# Substitutions in a nanobody against an Amycolatopsis NTF2 family protein

The starting design was a nanobody modelled against a nuclear transport factor 2 (NTF2) family protein from Amycolatopsis. The structures and binding effects described here all came from computation, not measurement.

Target sequence: MAHEELIDLEQQGWQALMATPAAARKFYDSVFDDRVVVLLSDLPPIRARDEALDALCGAVWEEFRLHGLRCVQVSEGTGVVRYSIAATRSALPYSAQVSSVYARRAGGWKLTFHQRTRR

Starting nanobody, numbered sequentially along the chain: EVQLVESGGGLVQAGGSLRLSCAASGFTVGISSVYWYRQAPGKEREWVAAIQPSGSIRYADSVKGRFTISRDNSKNTVYLQMNSLKPEDTAVYYCNVLVRLSKDDVQNYWGQGTQVTVSS

Structure prediction before any mutation:
Amino acid sequence: MAHEELIDLEQQGWQALMATPAAARKFYDSVFDDRVVVLLSDLPPIRARDEALDALCGAVWEEFRLHGLRCVQVSEGTGVVRYSIAATRSALPYSAQVSSVYARRAGGWKLTFHQRTRR
Amino acid sequence: EVQLVESGGGLVQAGGSLRLSCAASGFTVGISSVYWYRQAPGKEREWVAAIQPSGSIRYADSVKGRFTISRDNSKNTVYLQMNSLKPEDTAVYYCNVLVRLSKDDVQNYWGQGTQVTVSS
């Protein structure tokens, strides 16, 4: 089911972020759409693929909890996963609202938009 | 009261085999995503293998064909069979589980780890 598949991809992303930055980069490089846009609270929109990889795949995350996981399939080829996260990075708390948009491509579901709004 | 206990690590010569166990309590392993990670001294943590509730399995490229993840729901335990071990497989191995706390909430938990040492 696309619903389960998209939630699984989003969870895999956070699991990859708990590994080396190189492992995280490998995961996101495999799922990023060619025209991915990343919005992080304190930064301008990131439209360049390598810049988006750099922004997401930095220091290793230690643990996370996802709240209110929802997947809405907007069309046959487009789904949105939304949730809030509470996590720890470098021993500091982090919390945000997250929205991720996936589009179906020949090679599978690709992440076209990722937004974290820090709380 | 989620708990994960890894066991089965030890010292083995290159080319040898070990089977790691991740025994779970406080949740049902068969409906959870379970992961193996490893961390060598002075290195960052690396993902190794995963098994999903669906039974879908994934491996890191560095271990494909040598490692096999499996699940025994009757024992609430996940295994990592490691064959053809190499010195570069030396690490502390951790299981990590993504536990569904409610209909829409998930949280990951770490085990304490088990040491694997592969001598040349």

The nanobody's CDR3 loop lay along a target strand, with D104, V106 and N108 making backbone hydrogen bonds to the target's stretch from F64 to L69. On a neighbouring target helix, Q15 met the nanobody's Y35, Y37 and N96. Framework residues reached the target's M18, A19, T20 and K26.

## L101N and D105L

Both substitutions were in CDR3, where L101 rested against the target's R65, while D105 formed a salt bridge with R65 and touched H67 and G68. In the computational screen, the pair was predicted to weaken binding greatly. No reliable complex emerged. Losing both partners of R65 may have loosened the loop.

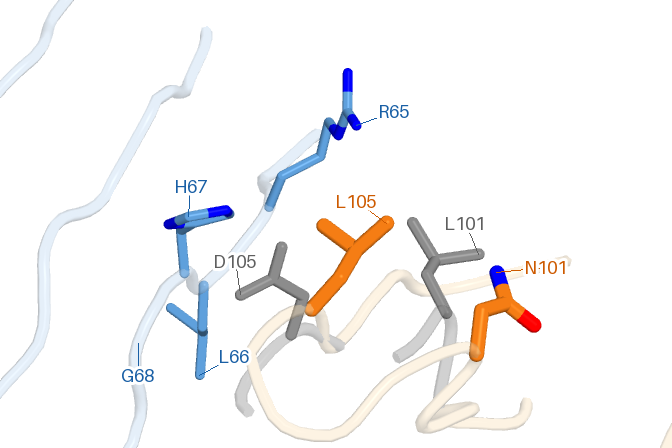
D105L and L101N near target R65, H67 and G68, with old side chains gray, new ones orange and target residues blue. Dashes in these pictures mark polar contacts in a single prediction; the text goes by what most predictions agree on, which may be fewer bonds.

## Y35K, L98F, L101S and D105G

This mutant changed the same positions, plus Y35 in CDR1, which lay against target Q15, and L98 in CDR3, which contacted Q11 and F64. What the set did was sharply reduce predicted binding. The model could not place the nanobody with confidence, so no single cause could be identified.

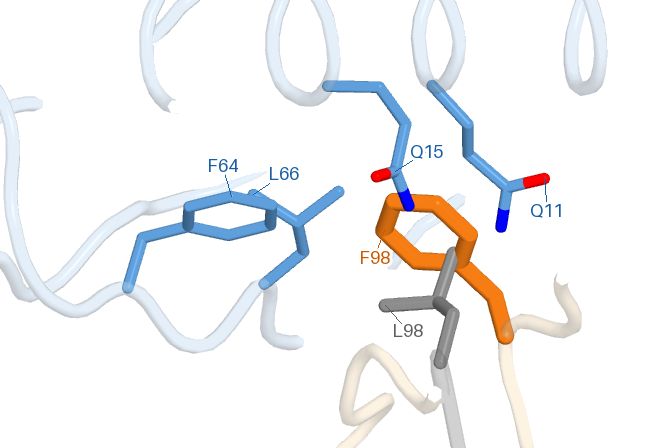
L98F with target Q11, Q15, F64 and L66.

## G30S and S33N

Neither G30 nor S33, both in CDR1, touched the target consistently. The computed call for this mutant was better, and it became the best design so far. S30 made no lasting contact, but N33 grazed the target's D8 and Q11. Its longer polar side chain may have helped, though such light contact explained little.

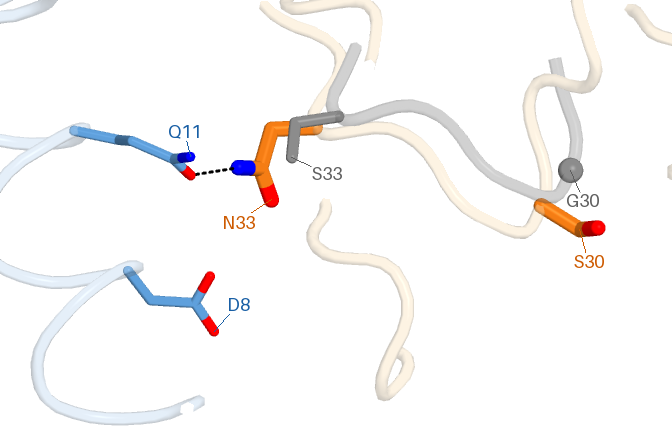
S33N and G30S with target D8 and Q11.

## N33R, Y35I, D104S and V106I

N33 brushed target D8 and Q11, and Y35 rested on Q15. D104 and V106 bonded to the target's backbone, with D104 also forming a salt bridge to R70 and V106 contacting L66 and L69. Once these substitutions were introduced, the nanobody became a much weaker predicted binder. No dependable model resulted, and disturbing both the helix and strand contacts left the cause unclear.

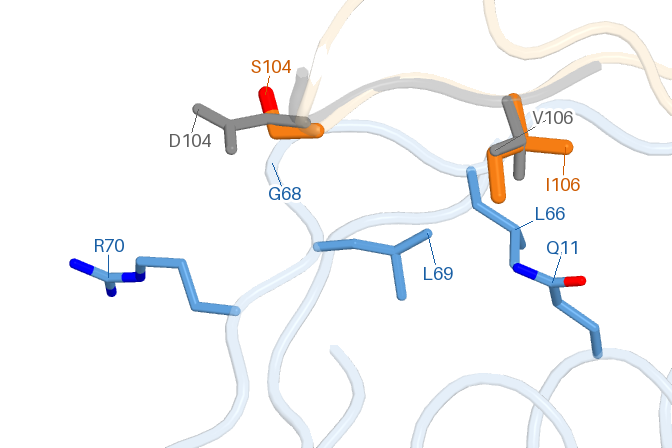
D104S and V106I with target Q11, L66, G68, L69 and R70.

## L98A and V106I

In CDR3, L98 sat against target Q11 and F64, and V106 against L66 and L69. Following these substitutions, predicted binding was enhanced, and both were carried forward.

A98 touched only Q11, while I106 kept valine's contacts and also reached Q11. Hydrogen bonds appeared from N33 to target D8 and from Y35 to Q11, and R100 paired with E4, although L101 left R65. Trimming one hydrophobic side chain while enlarging another may have let the loop settle closer to the helix.

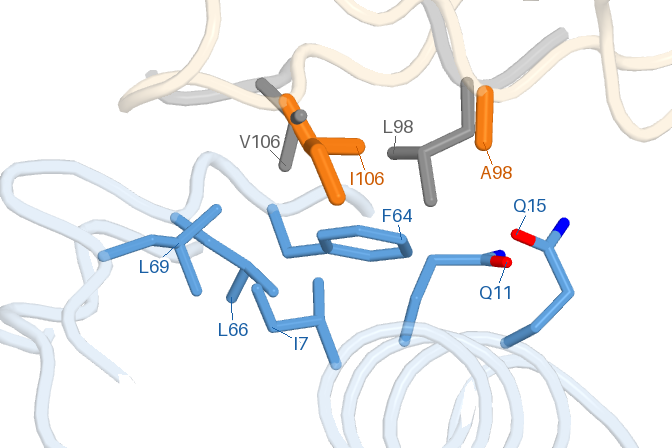
V106I and L98A with target I7, Q11, F64, L66 and L69.

## R58Y and I106T

R58 in CDR2 hydrogen-bonded to target Q12, and I106 lay against Q11, L66 and L69. Relative to the best design so far, predicted affinity fell steeply, and the binding position became uncertain. Threonine would put a hydroxyl beside the target's leucines, plausibly a poor match, though the change at 58 could also have contributed.

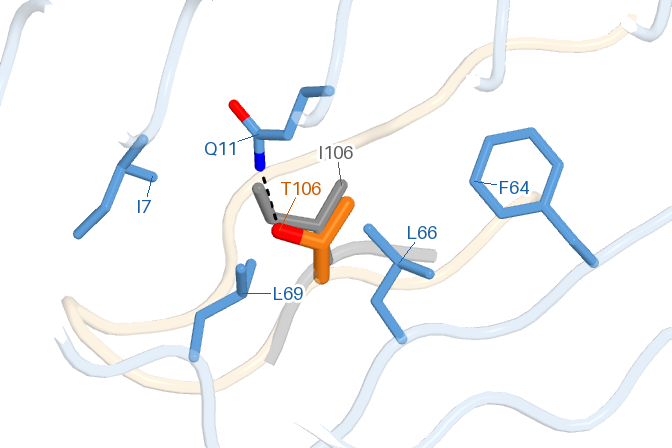
I106T with target I7, Q11, F64, L66 and L69.

## D104G and N108A

D104 held the target's G68 and L69 through its backbone and R70 through its charge, while N108 contacted M18 and F64. The screen predicted that this pair would weaken binding substantially.

A108 preserved asparagine's contacts, but G104 lost the backbone bonds and salt bridge, only skimming L69. Hydrogen bonds from Y35 to target Q11 and Y37 to Q15 also disappeared. Glycine's flexibility may have frayed this end of the backbone pairing.

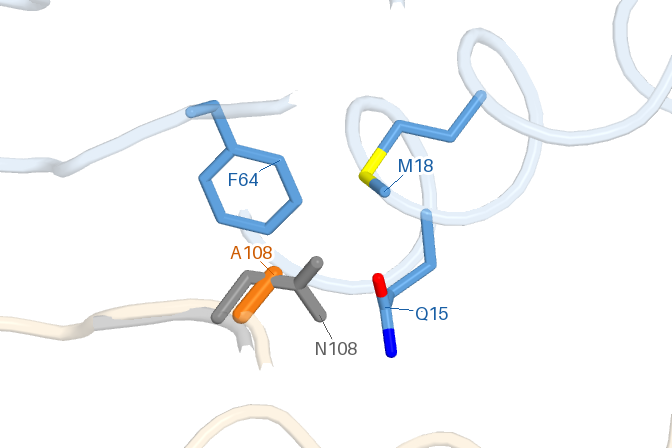
N108A with target Q15, M18 and F64.

## R58G and I106T

This mutant removed the side chain of R58, which bonded to target Q12, and again put threonine in place of I106, beside L66 and L69. Its effect was to cut predicted binding severely, leaving no trustworthy complex. Suspicion fell on the shared threonine, but both mutants containing it had also lost R58.

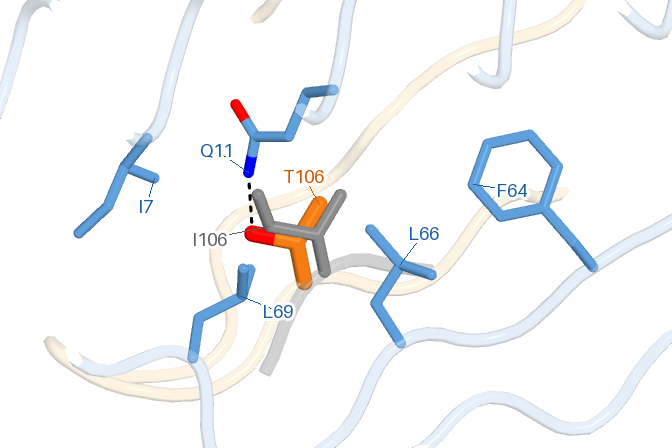
I106T beside target I7, Q11, L66 and L69.

## R100V and D105Y

In CDR3, R100 formed a salt bridge with target E4, and D105 leaned on H67. The computed verdict was far worse, with no well-defined placement. Valine could not pair with E4, and tyrosine brought bulk without charge, so either could have been responsible.

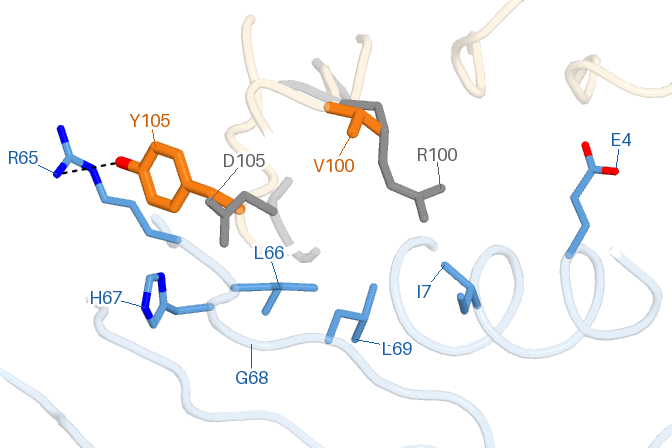
D105Y and R100V with target E4, R65, H67 and G68.

## V34S and Q52N

V34 in CDR1 had no regular target contact, whereas Q52 in CDR2 hydrogen-bonded to target D8. With these substitutions, the nanobody became a tighter predicted binder and the best design so far. Neither new residue held a contact with the target, so the contacts did not explain the gain. The bond from Q52 to D8 was apparently dispensable.

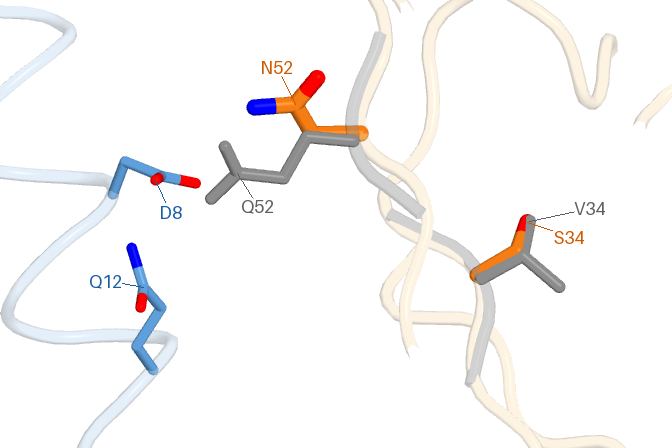
Q52N and V34S with target D8 and Q12.

## D105I and N108I

D105 now paired with target R65 and touched H67. N108 lay against M18, E63 and F64 and bonded to the backbone of F64. After both became isoleucine, predicted binding was greatly reduced, and no credible complex was found. Branched hydrocarbon side chains may have fitted poorly here, and neither could pair with R65.

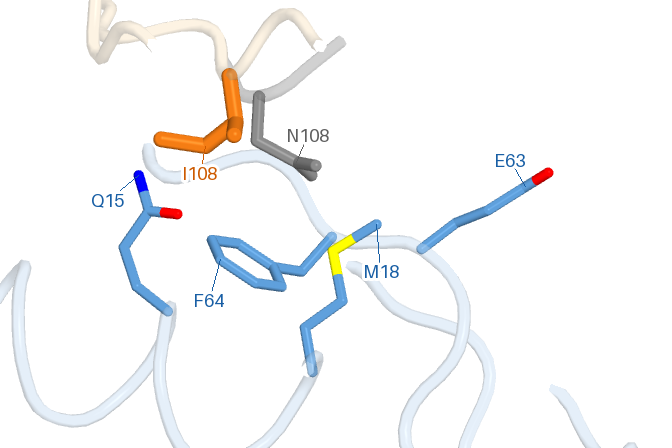
N108I with target Q15, M18, E63 and F64.

## R58F and D104M

R58 by now only brushed target Q12, while D104 retained its backbone bonds and its salt bridge to R70. Predicted affinity was roughly maintained, and the best design so far stayed unchanged.

F58 made no stable contact. M104 gave up the salt bridge but kept the backbone bonds to G68 and L69 and rested on G68. This suggested that backbone pairing mattered more than charge at 104.

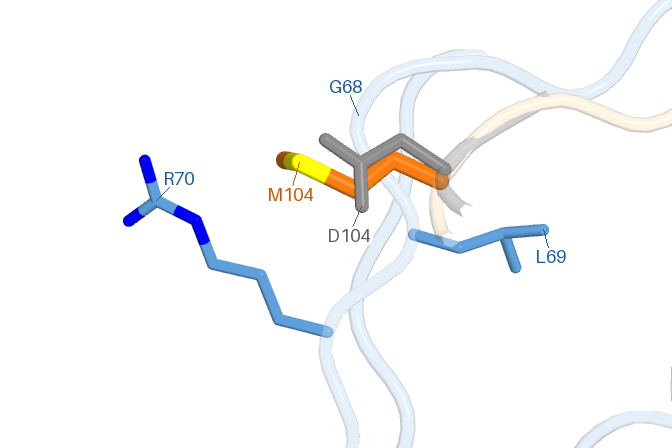
D104M with target G68, L69 and R70.

## A98Q, D104H, I106Y and N108Y

A98 touched target Q11, and D104, I106 and N108 paired with the target's backbone from F64 to L69. In the screen, this set was predicted to weaken binding drastically. The model found no convincing arrangement, perhaps because enlarging all these side chains crowded the loop off the strand.

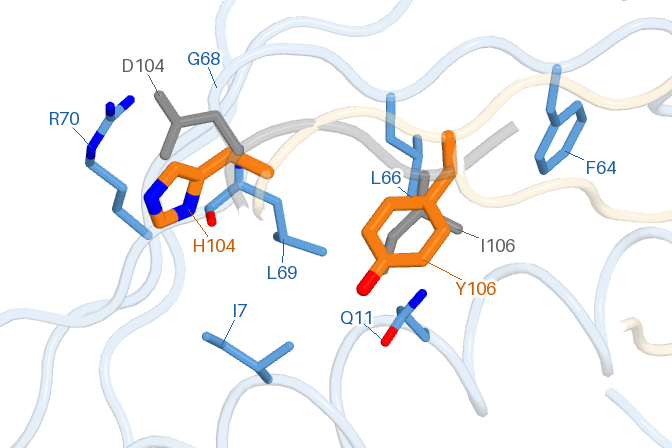
D104H and I106Y with target Q11, F64, L66, L69 and R70.

## A98Q and D104V

A98 sat against target Q11, and D104 engaged G68, L69 and R70. What this pair did was lower predicted binding markedly.

V104 kept the backbone bonds but lost the salt bridge, as methionine had without evident cost. Q98 hydrogen-bonded to target Q11 and Q15, while N33 and Y35 lost their bonds to Q11, and R45 its bond to M18. The larger residue at 98 may have displaced its neighbours, although valine could not be ruled out.

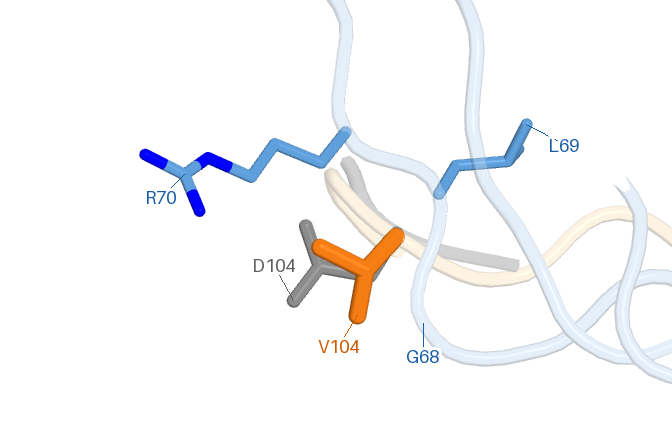
D104V with target G68, L69 and R70.

## I31L, Y35V, S54G and R58N

I31 in CDR1 and S54 in CDR2 had no sustained target contacts, and R58 grazed Q12. Y35 bonded to target Q11 and rested on Q15. The computed call was better, and the whole set was carried forward.

Of the new residues, only V35 touched the target consistently, at Q15. Framework E44 and W47 gained contacts with target T20 and A23, while Y37 lost a bond to Q15. A smaller residue at 35 may have let the framework approach, though it was not tested alone and Y35I had appeared in a much weaker predicted binder.

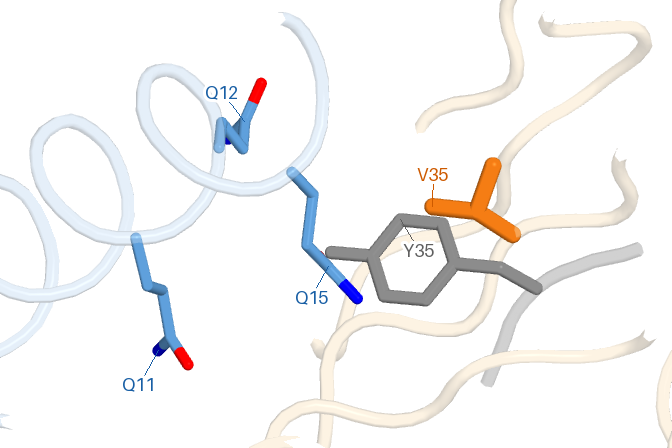
Y35V with target Q11, Q12 and Q15.

## N33M and Q107Y

N33 lay against target Q11 and bonded through its backbone to Q15. Q107 in CDR3 bonded to the backbone of F64 and leaned on R65. Once these substitutions were made, the nanobody became a far weaker predicted binder.

M33 contacted Q12 and Q15, and Y107 contacted R65 and H67, but neither retained the hydrogen bonds. E44 and W47 also lost their contacts. The bulkier, less polar residues may have tilted the nanobody away.

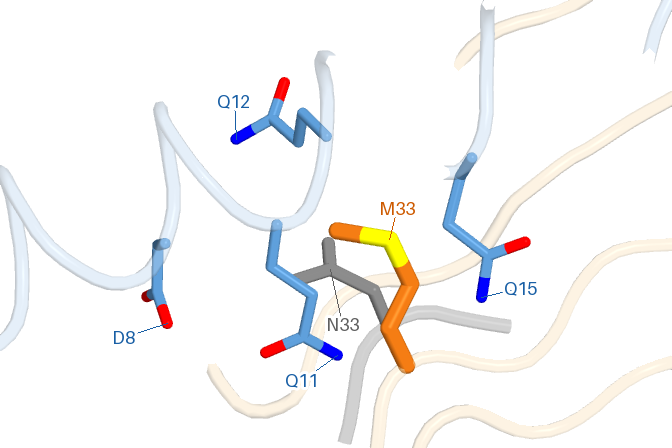
N33M with target D8, Q11, Q12 and Q15.

## What the target wants from a binder

The best design overall carried G30S, I31L, S33N, V34S, Y35V, Q52N, S54G, R58N, L98A and V106I. It was predicted to bind far better than the start, with a confidently modelled interface.

Final nanobody: EVQLVESGGGLVQAGGSLRLSCAASGFTVSLSNSVWYRQAPGKEREWVAAINPGGSINYADSVKGRFTISRDNSKNTVYLQMNSLKPEDTAVYYCNVAVRLSKDDIQNYWGQGTQVTVSS

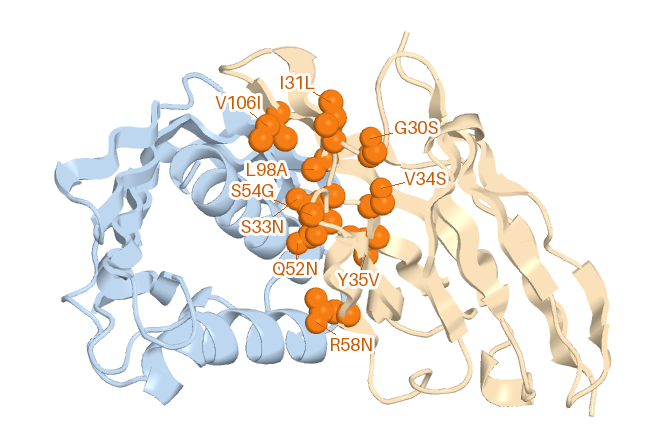
The final complex, with the target pale blue, the nanobody pale orange and side chains that differ from the start as orange spheres.

Substitutions always came in groups, so preferences at single positions are inferences. The predictions favored backbone pairing of nanobody positions 104, 106 and 108 with the target's F64 to L69 stretch. They favored isoleucine at 106 against L66 and L69, alanine at 98, and polar Q107 and N108. Aspartate or methionine suited 104, and every mutant replacing D105 fared much worse.

Along the target helix, the predictions favored N33, compact V35 and N96 around Q11 and Q15, with R100 opposite E4. Framework Y37, E44, R45, W47 and W110 covered the target's M18 to A23 region, and D61 paired with K26. Side-chain bonds from CDR2 appeared unnecessary.

The predictions argued against glycine at 104, threonine or tyrosine at 106, and bulkier residues at 33, 98, 107 and 108.